# Fitting a helical minibinder to an immunity 22 family protein

A phenylalanine on a helix near the target's C-terminus sits among side chains from both of the starting binder's interface helices. The target is an immunity 22 family protein from Bergeriella denitrificans, and the minibinder has 93 residues.

Target sequence: ENKMDNEKISIWISEYISYEEQKLLFIPSNDNRVKFLSDFEISTDDFFDYDHTIILYGIFEGKPTNLNKVKGIIKDYPQILDCWDEIENKLKENKIKKINYLLAVPDFEYSSKITRSDKLIFVGNFQYTQDFSSILEFLPEHLKNKLK

Starting binder: GLTEEQQERIYELYKEMQYLANRIRNIEFNIKNLEIEYEEVLEESESGDGDDSEEDEEKMEELLAEIDEKERRIKELKEELEEDAEIILEIKS

This is the structural model for those sequences.
């Protein structure tokens, strides 16, 4: 019923992935496909746009981080924060207690059956309620006030 | 009020701005990591004998260049975000 309440987001994590390994996920190969798309059989017809992805490796500084601390780290990413409790429950069901990498693809619903490839684990598809307040941080003051 | 078409256009602009904000924030964290790496190389260079001074200087130059490029990228993204905001305000005017 709500026009903009239920947006979709797909979540992947790694319990541990090195800096070099995570860089390789998005380097185009010989045929211009990135490893991430090939590994999870994501078709170009699925309208995937990796420029819209959220990759949380720098925030973790490459260190496996306890799930209870991850929530505090992602507070500035409302799309992930809004569904974090569900994400955390899925991770606990799979006995995952620490992660050093999170890949979120907002406005995308992963439909293939591959749930793990190399170091990366597909956690699930989730829904979030849209909250545009995060855009205000980067606007000059005169625009912030006029938009609200 | 606003037509349904105008409301959809504003929503799409807000979505684009949200993607831009996510990218800016990610780049900011990457810069912080590069700055930490730079300080580590600098500290090693200051405590060493200098046998590796040319290699350390080249590495520090590479890190600074990467930081500069990422700061330029952030500026471009902020300008796009501001342009989208101004379009929203024009539609609402």
């Amino acid at each position: 019923e709500n026009k903009m309440d239920n947006e979709k987001i797909s979540i992947w994590i790694s319990e541990y992935i090195s800096y070099e390994e995570q860089k390789l996920l998005f380097i185009p190969s010989n045929d211009n496909r990135v490893k991430f798309l090939s590994d999870f059989e994501i078709s170009t017809d699925d309208f995937f746009d990796y420029d819209h992805t959220i990759i949380l490796y720098g925030i973790f500084e490459g260190k496996p981080t306890n799930l209870n601390k991850v929530k505090g780290i992602i507070k500035d990413y409302p799309q992930i924060l809004d569904c974090w409790d569900e994400i955390e429950n899925k991770l606990k069901e799979n006995k995952i207690k620490k992660i050093n990498y999170l890949l979120a693809v907002p406005d995308f619903e992963y439909s293939s059956k591959i749930t793990r490839s190399d170091k990366l684990i597909f956690v699930g598809n989730f829904q979030y309620t849209q909250d545009f307040s995060s855009i205000l941080e980067f606007l000059p003051e005169h625009l912030k006030n006029k938009l609200k | 009020g606003l037509t349904e078409e105008q409301q959809e256009r504003i929503y799409e602009l807000y979505k684009e701005m949200q993607y831009l904000a996510n990218r800016i924030r990610n780049i900011e964290f990457n810069i912080k990591n590069l700055e930490i790496e730079y300080e580590e190389v600098l500290e090693e260079s200051e405590s060493g004998d200098g046998d590796d001074s040319e290699e350390d200087e080249e590495k520090m130059e590479e890190l600074l260049a990467e930081i500069d490029e990422k700061e330029r990228r952030i500026k471009e993204l902020k300008e796009e975000l501001e342009e989208d905001a101004e379009i929203i305000l024009e539609i609402k005017s």

Every structure and binding effect here comes from computation rather than experiment. Each mutant edits the binder and is compared with the parent sequence, the best design so far.

## The first helix and its partners

What happens with Glu16 to Gln and Gln18 to Tyr? Predicted binding holds steady, so the parent sequence stays. Position 16 contributes little contact either way. Tyr18 keeps glutamine's hydrogen bond to target Gln130, but loses those to Gln79 and the Asp131 backbone as the binder shifts.

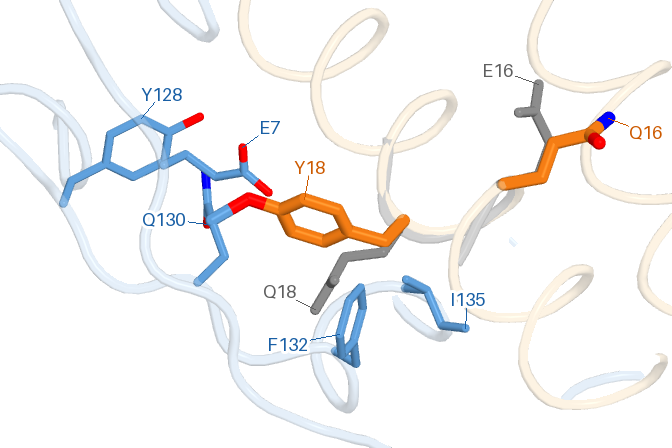
Gln18 to Tyr and Glu16 to Gln, with old side chains gray, new ones orange and target residues, including Gln130, Phe132 and Ile135, blue. Each close-up shows one of several predicted models, with close polar atoms joined by dashes; the text follows the consensus of the predictions, so the two can differ.

Does Arg23 to Asn matter? Little effect is expected, and the edit is dropped. Both side chains merely graze target Asp51.

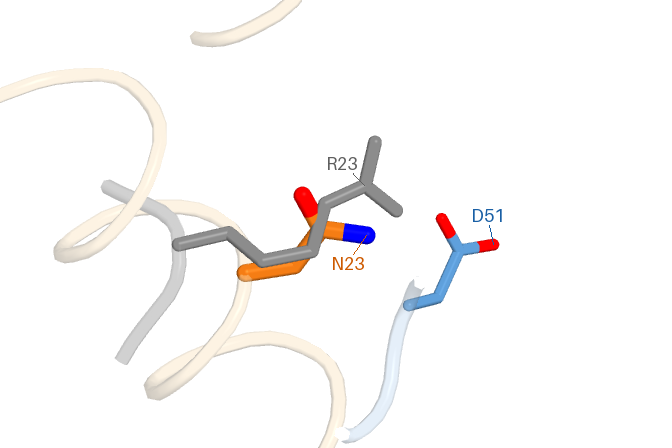
Arg23 to Asn beside target Asp51.

How does Tyr14 to Asn fare with Arg72 to Ala? The pair is predicted to diminish binding and is discarded. Tyrosine lies against target Phe132 and Ile135, whereas the smaller asparagine reaches only Phe132. Position 72, on the second helix, makes no lasting contact before or after.

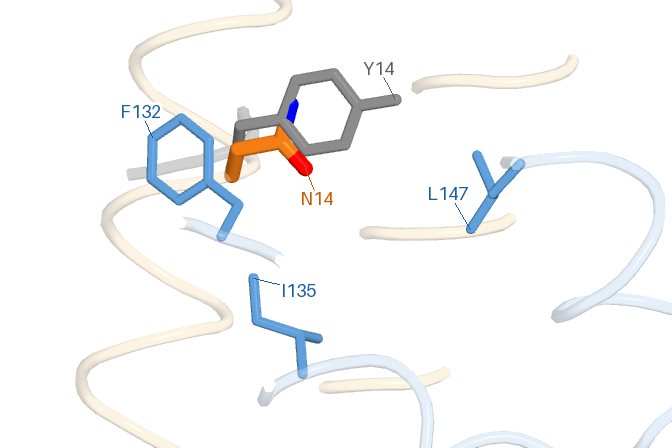
Tyr14 to Asn near target Phe132, Ile135 and Leu147.

What about Ile24 to Trp with Ile88 to Leu? This mutant is expected to hurt greatly and is set aside. The positions still touch target Phe138 and Leu147, respectively, but binder Gln18 loses its hydrogen bond to target Gln79. Tryptophan's bulk may disturb the fit, though neither edit is tested alone.

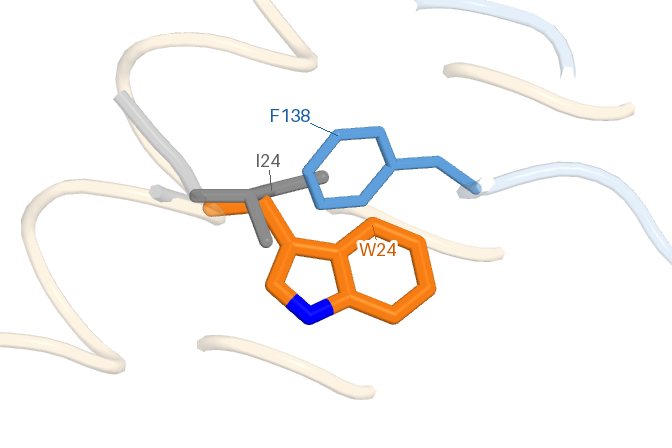
Ile24 to Trp beside target Phe138.

And if Tyr14 to Asn accompanies Asn26 to Val? Together they are predicted to boost binding, and both enter the parent sequence. Asn26 only skims the target's strand, while Val26 settles against His52, Thr53 and Ile54 in a shifted pose. Asn14 gives up most of tyrosine's packing. Valine's nonpolar surface is the likelier contributor, although it is not isolated.

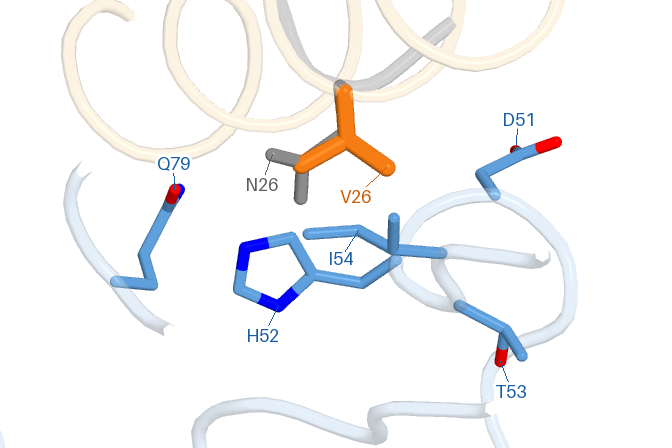
Asn26 to Val near target His52, Thr53 and Ile54.

## Facing the target's loops and C-terminal helices

What follows from Asn33 to Gly with Leu63 to Phe? They are expected to hurt, and neither is kept. Asn33 hydrogen-bonds to the target backbone at Ile55 and Tyr57 through Ile59; glycine, lacking a side chain, holds none of this. On the second helix, position 63 loses faint contacts with target Tyr19 and Lys23.

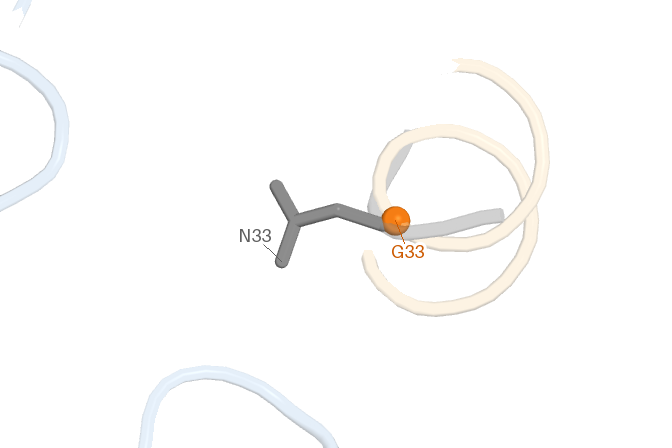
Asn33 to Gly, with no target residue close enough to draw.

What does Ala21 to Arg do? It is predicted to diminish binding sharply, so alanine stays. Arginine gains a hydrogen bond to target Ser134 and retains Phe138, but loses alanine's contact with Ile135. A long, charged side chain may fit poorly in this particular pose.

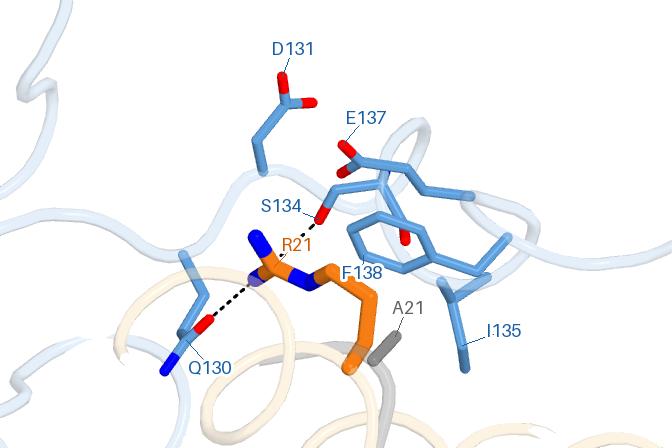
Ala21 to Arg among target Ser134, Ile135 and Phe138.

How about Ala21 to Asp with Ile27 to Phe? This pair is expected to hurt badly and is rejected. Asp21 adds hydrogen bonds to the target backbone at Glu137 and Phe138, perhaps too little compensation for placing a charge among nonpolar side chains. Position 27 touches target Asp51 either way.

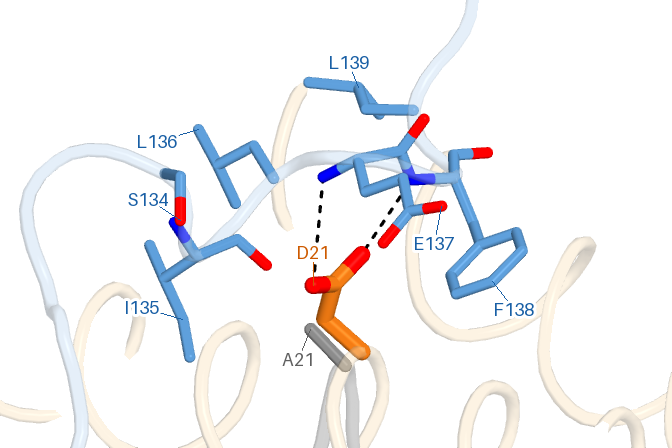
Ala21 to Asp near target Ile135, Glu137 and Phe138.

What comes of Asn14 to Met with Arg73 to Asp? Predicted binding is about the same, and the parent sequence stands. Methionine restores packing against target Phe132 and Ile135, while position 73 on the second helix forfeits its salt bridge to target Asp51. Gain and loss may cancel.

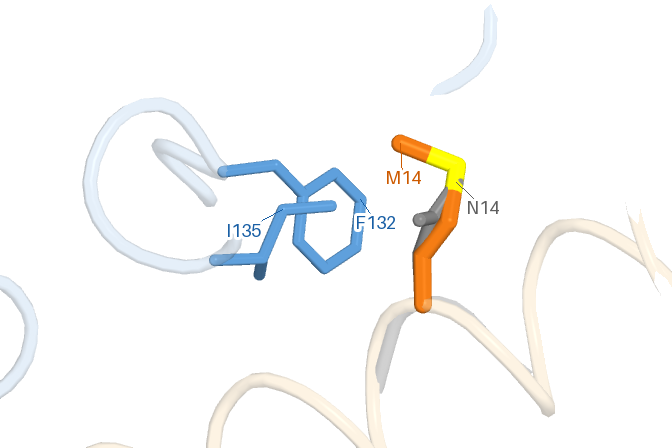
Asn14 to Met beside target Phe132 and Ile135.

Where does Asn33 to Tyr lead? It is expected to help and is carried forward. The binder shifts, trading asparagine's hydrogen bonds to the backbone for packing against target Tyr19, Tyr57 and Glu61. A broad aromatic ring apparently suits this patch.

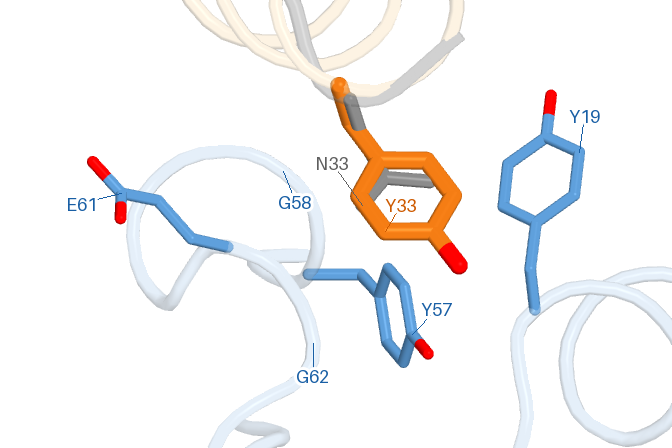
Asn33 to Tyr among target Tyr19, Tyr57 and Glu61.

What results from Gln18 to Asn with Leu34 to Tyr? The edits are predicted to diminish binding greatly and are dropped. Asparagine, one carbon shorter, loses the hydrogen bonds to target Gln79, Gln130 and the Asp131 backbone. Tyr34 loses leucine's contact with target Tyr19. Either loss could be responsible.

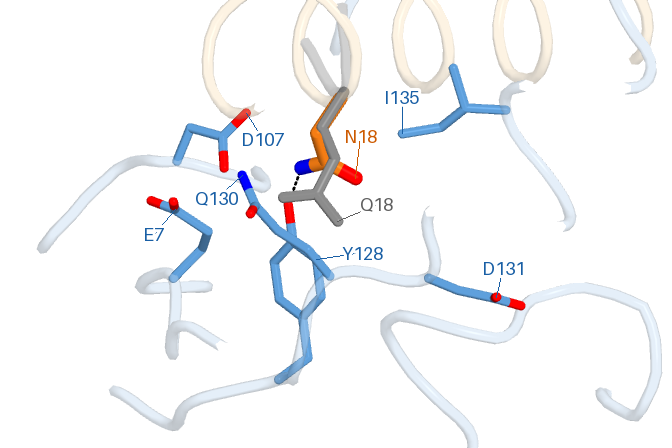
Gln18 to Asn near target Gln130, Asp131 and Ile135.

How do Phe29 to Leu and Leu34 to Arg fare? They are expected to hurt severely, leaving the parent sequence unchanged. In a shifted pose, position 29 exchanges target Gly58 and Ile59 for Tyr77, and Arg34 lets go of target Tyr19. Both replacements of Leu34 lose that contact, suggesting that it matters.

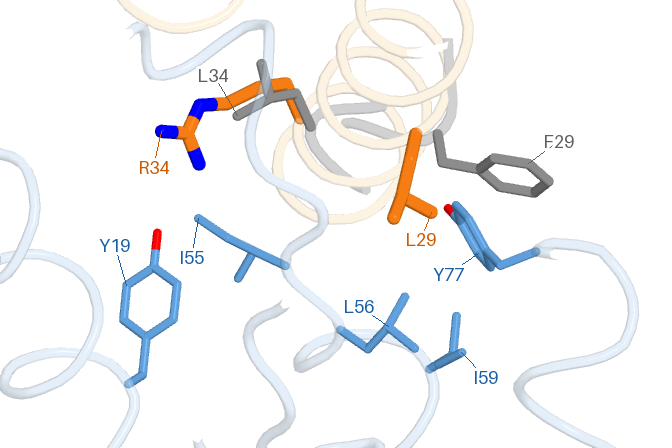
Phe29 to Leu and Leu34 to Arg with target Tyr19, Ile59 and Tyr77.

## Charges along both binder helices

Does Glu86 to Arg, on the second helix, make a difference? The prediction is essentially level, and glutamate stays. Either side chain rests against target Leu143, plausibly through its carbon stem. Binder Gln18 loses its hydrogen bonds here too, so their loss is not always costly.

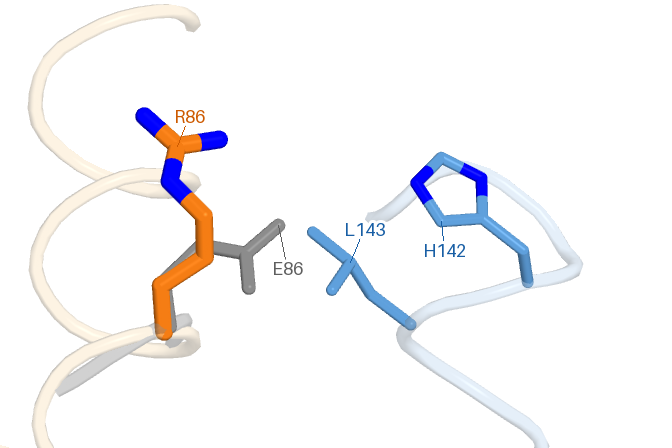
Glu86 to Arg near target His142 and Leu143.

What happens when Ala21 to Arg joins Phe29 to Glu? The combination is predicted to boost binding and becomes the parent sequence. Arg21 keeps contact with target Phe138 and hydrogen-bonds to the Asp76 backbone. Glu29 preserves packing with target Gly58 and Ile59 while adding a hydrogen bond to Tyr77. Arginine alone fares poorly in an earlier parent sequence, so its fit may depend on Glu29 or on the pose that accompanies Tyr33.

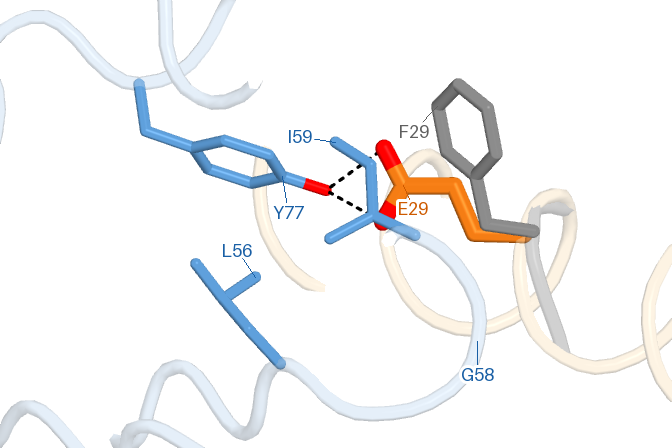
Phe29 to Glu among target Gly58, Ile59 and Tyr77.

What is the effect of Arg23 to Glu? Binding is expected to change little, and the edit is not adopted. By now Arg23 forms a salt bridge with target Asp51, which glutamate only brushes. That bridge seems dispensable.

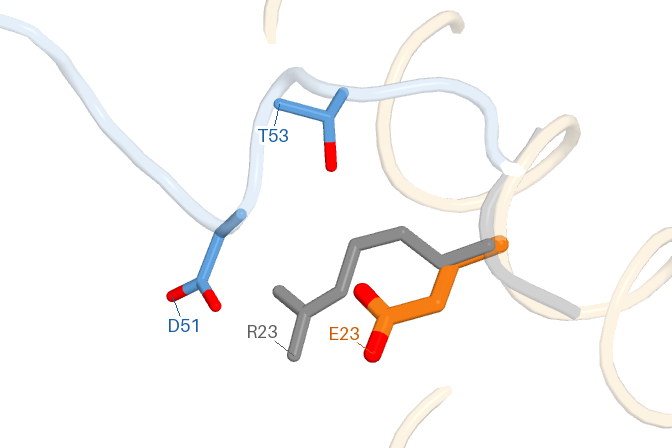
Arg23 to Glu near target Asp51 and Thr53.

## The whole interface

The best design carries Tyr14 to Asn, Ala21 to Arg, Asn26 to Val, Phe29 to Glu and Asn33 to Tyr. It is predicted to bind far better than the start, with a confidently modelled interface.

Final binder: GLTEEQQERIYELNKEMQYLRNRIRVIEENIKYLEIEYEEVLEESESGDGDDSEEDEEKMEELLAEIDEKERRIKELKEELEEDAEIILEIKS

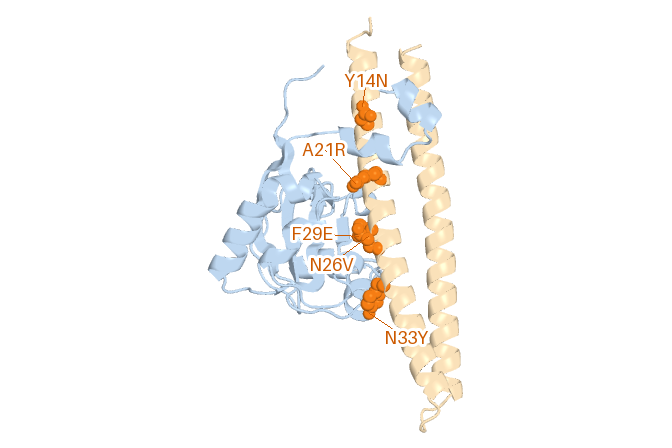
The final complex, with the target pale blue, the binder pale orange and changed side chains as orange spheres.

The predictions favor a first helix that combines packing with well-placed polar groups. Binder position 33 suits an aromatic ring against target Tyr19 and Tyr57, and position 26 appears to suit a small nonpolar side chain. Binder Gln18 reaches target Gln79 and Gln130, while binder Arg21 and Glu29, favored as a pair, hydrogen-bond to target Asp76 and Tyr77. On the second helix, nonpolar Leu81, Ala85, Ile88 and Leu89 cover target Leu139 and Leu147, though these contacts are little tested.

Charge at binder positions 23 and 86 seems flexible. Mostly on the evidence of paired edits, the predictions discourage shortening Gln18, replacing Leu34 with tyrosine or arginine, and placing tryptophan at 24 or glycine at 33. They favor a charge at 21 only as arginine alongside Glu29 and Tyr33.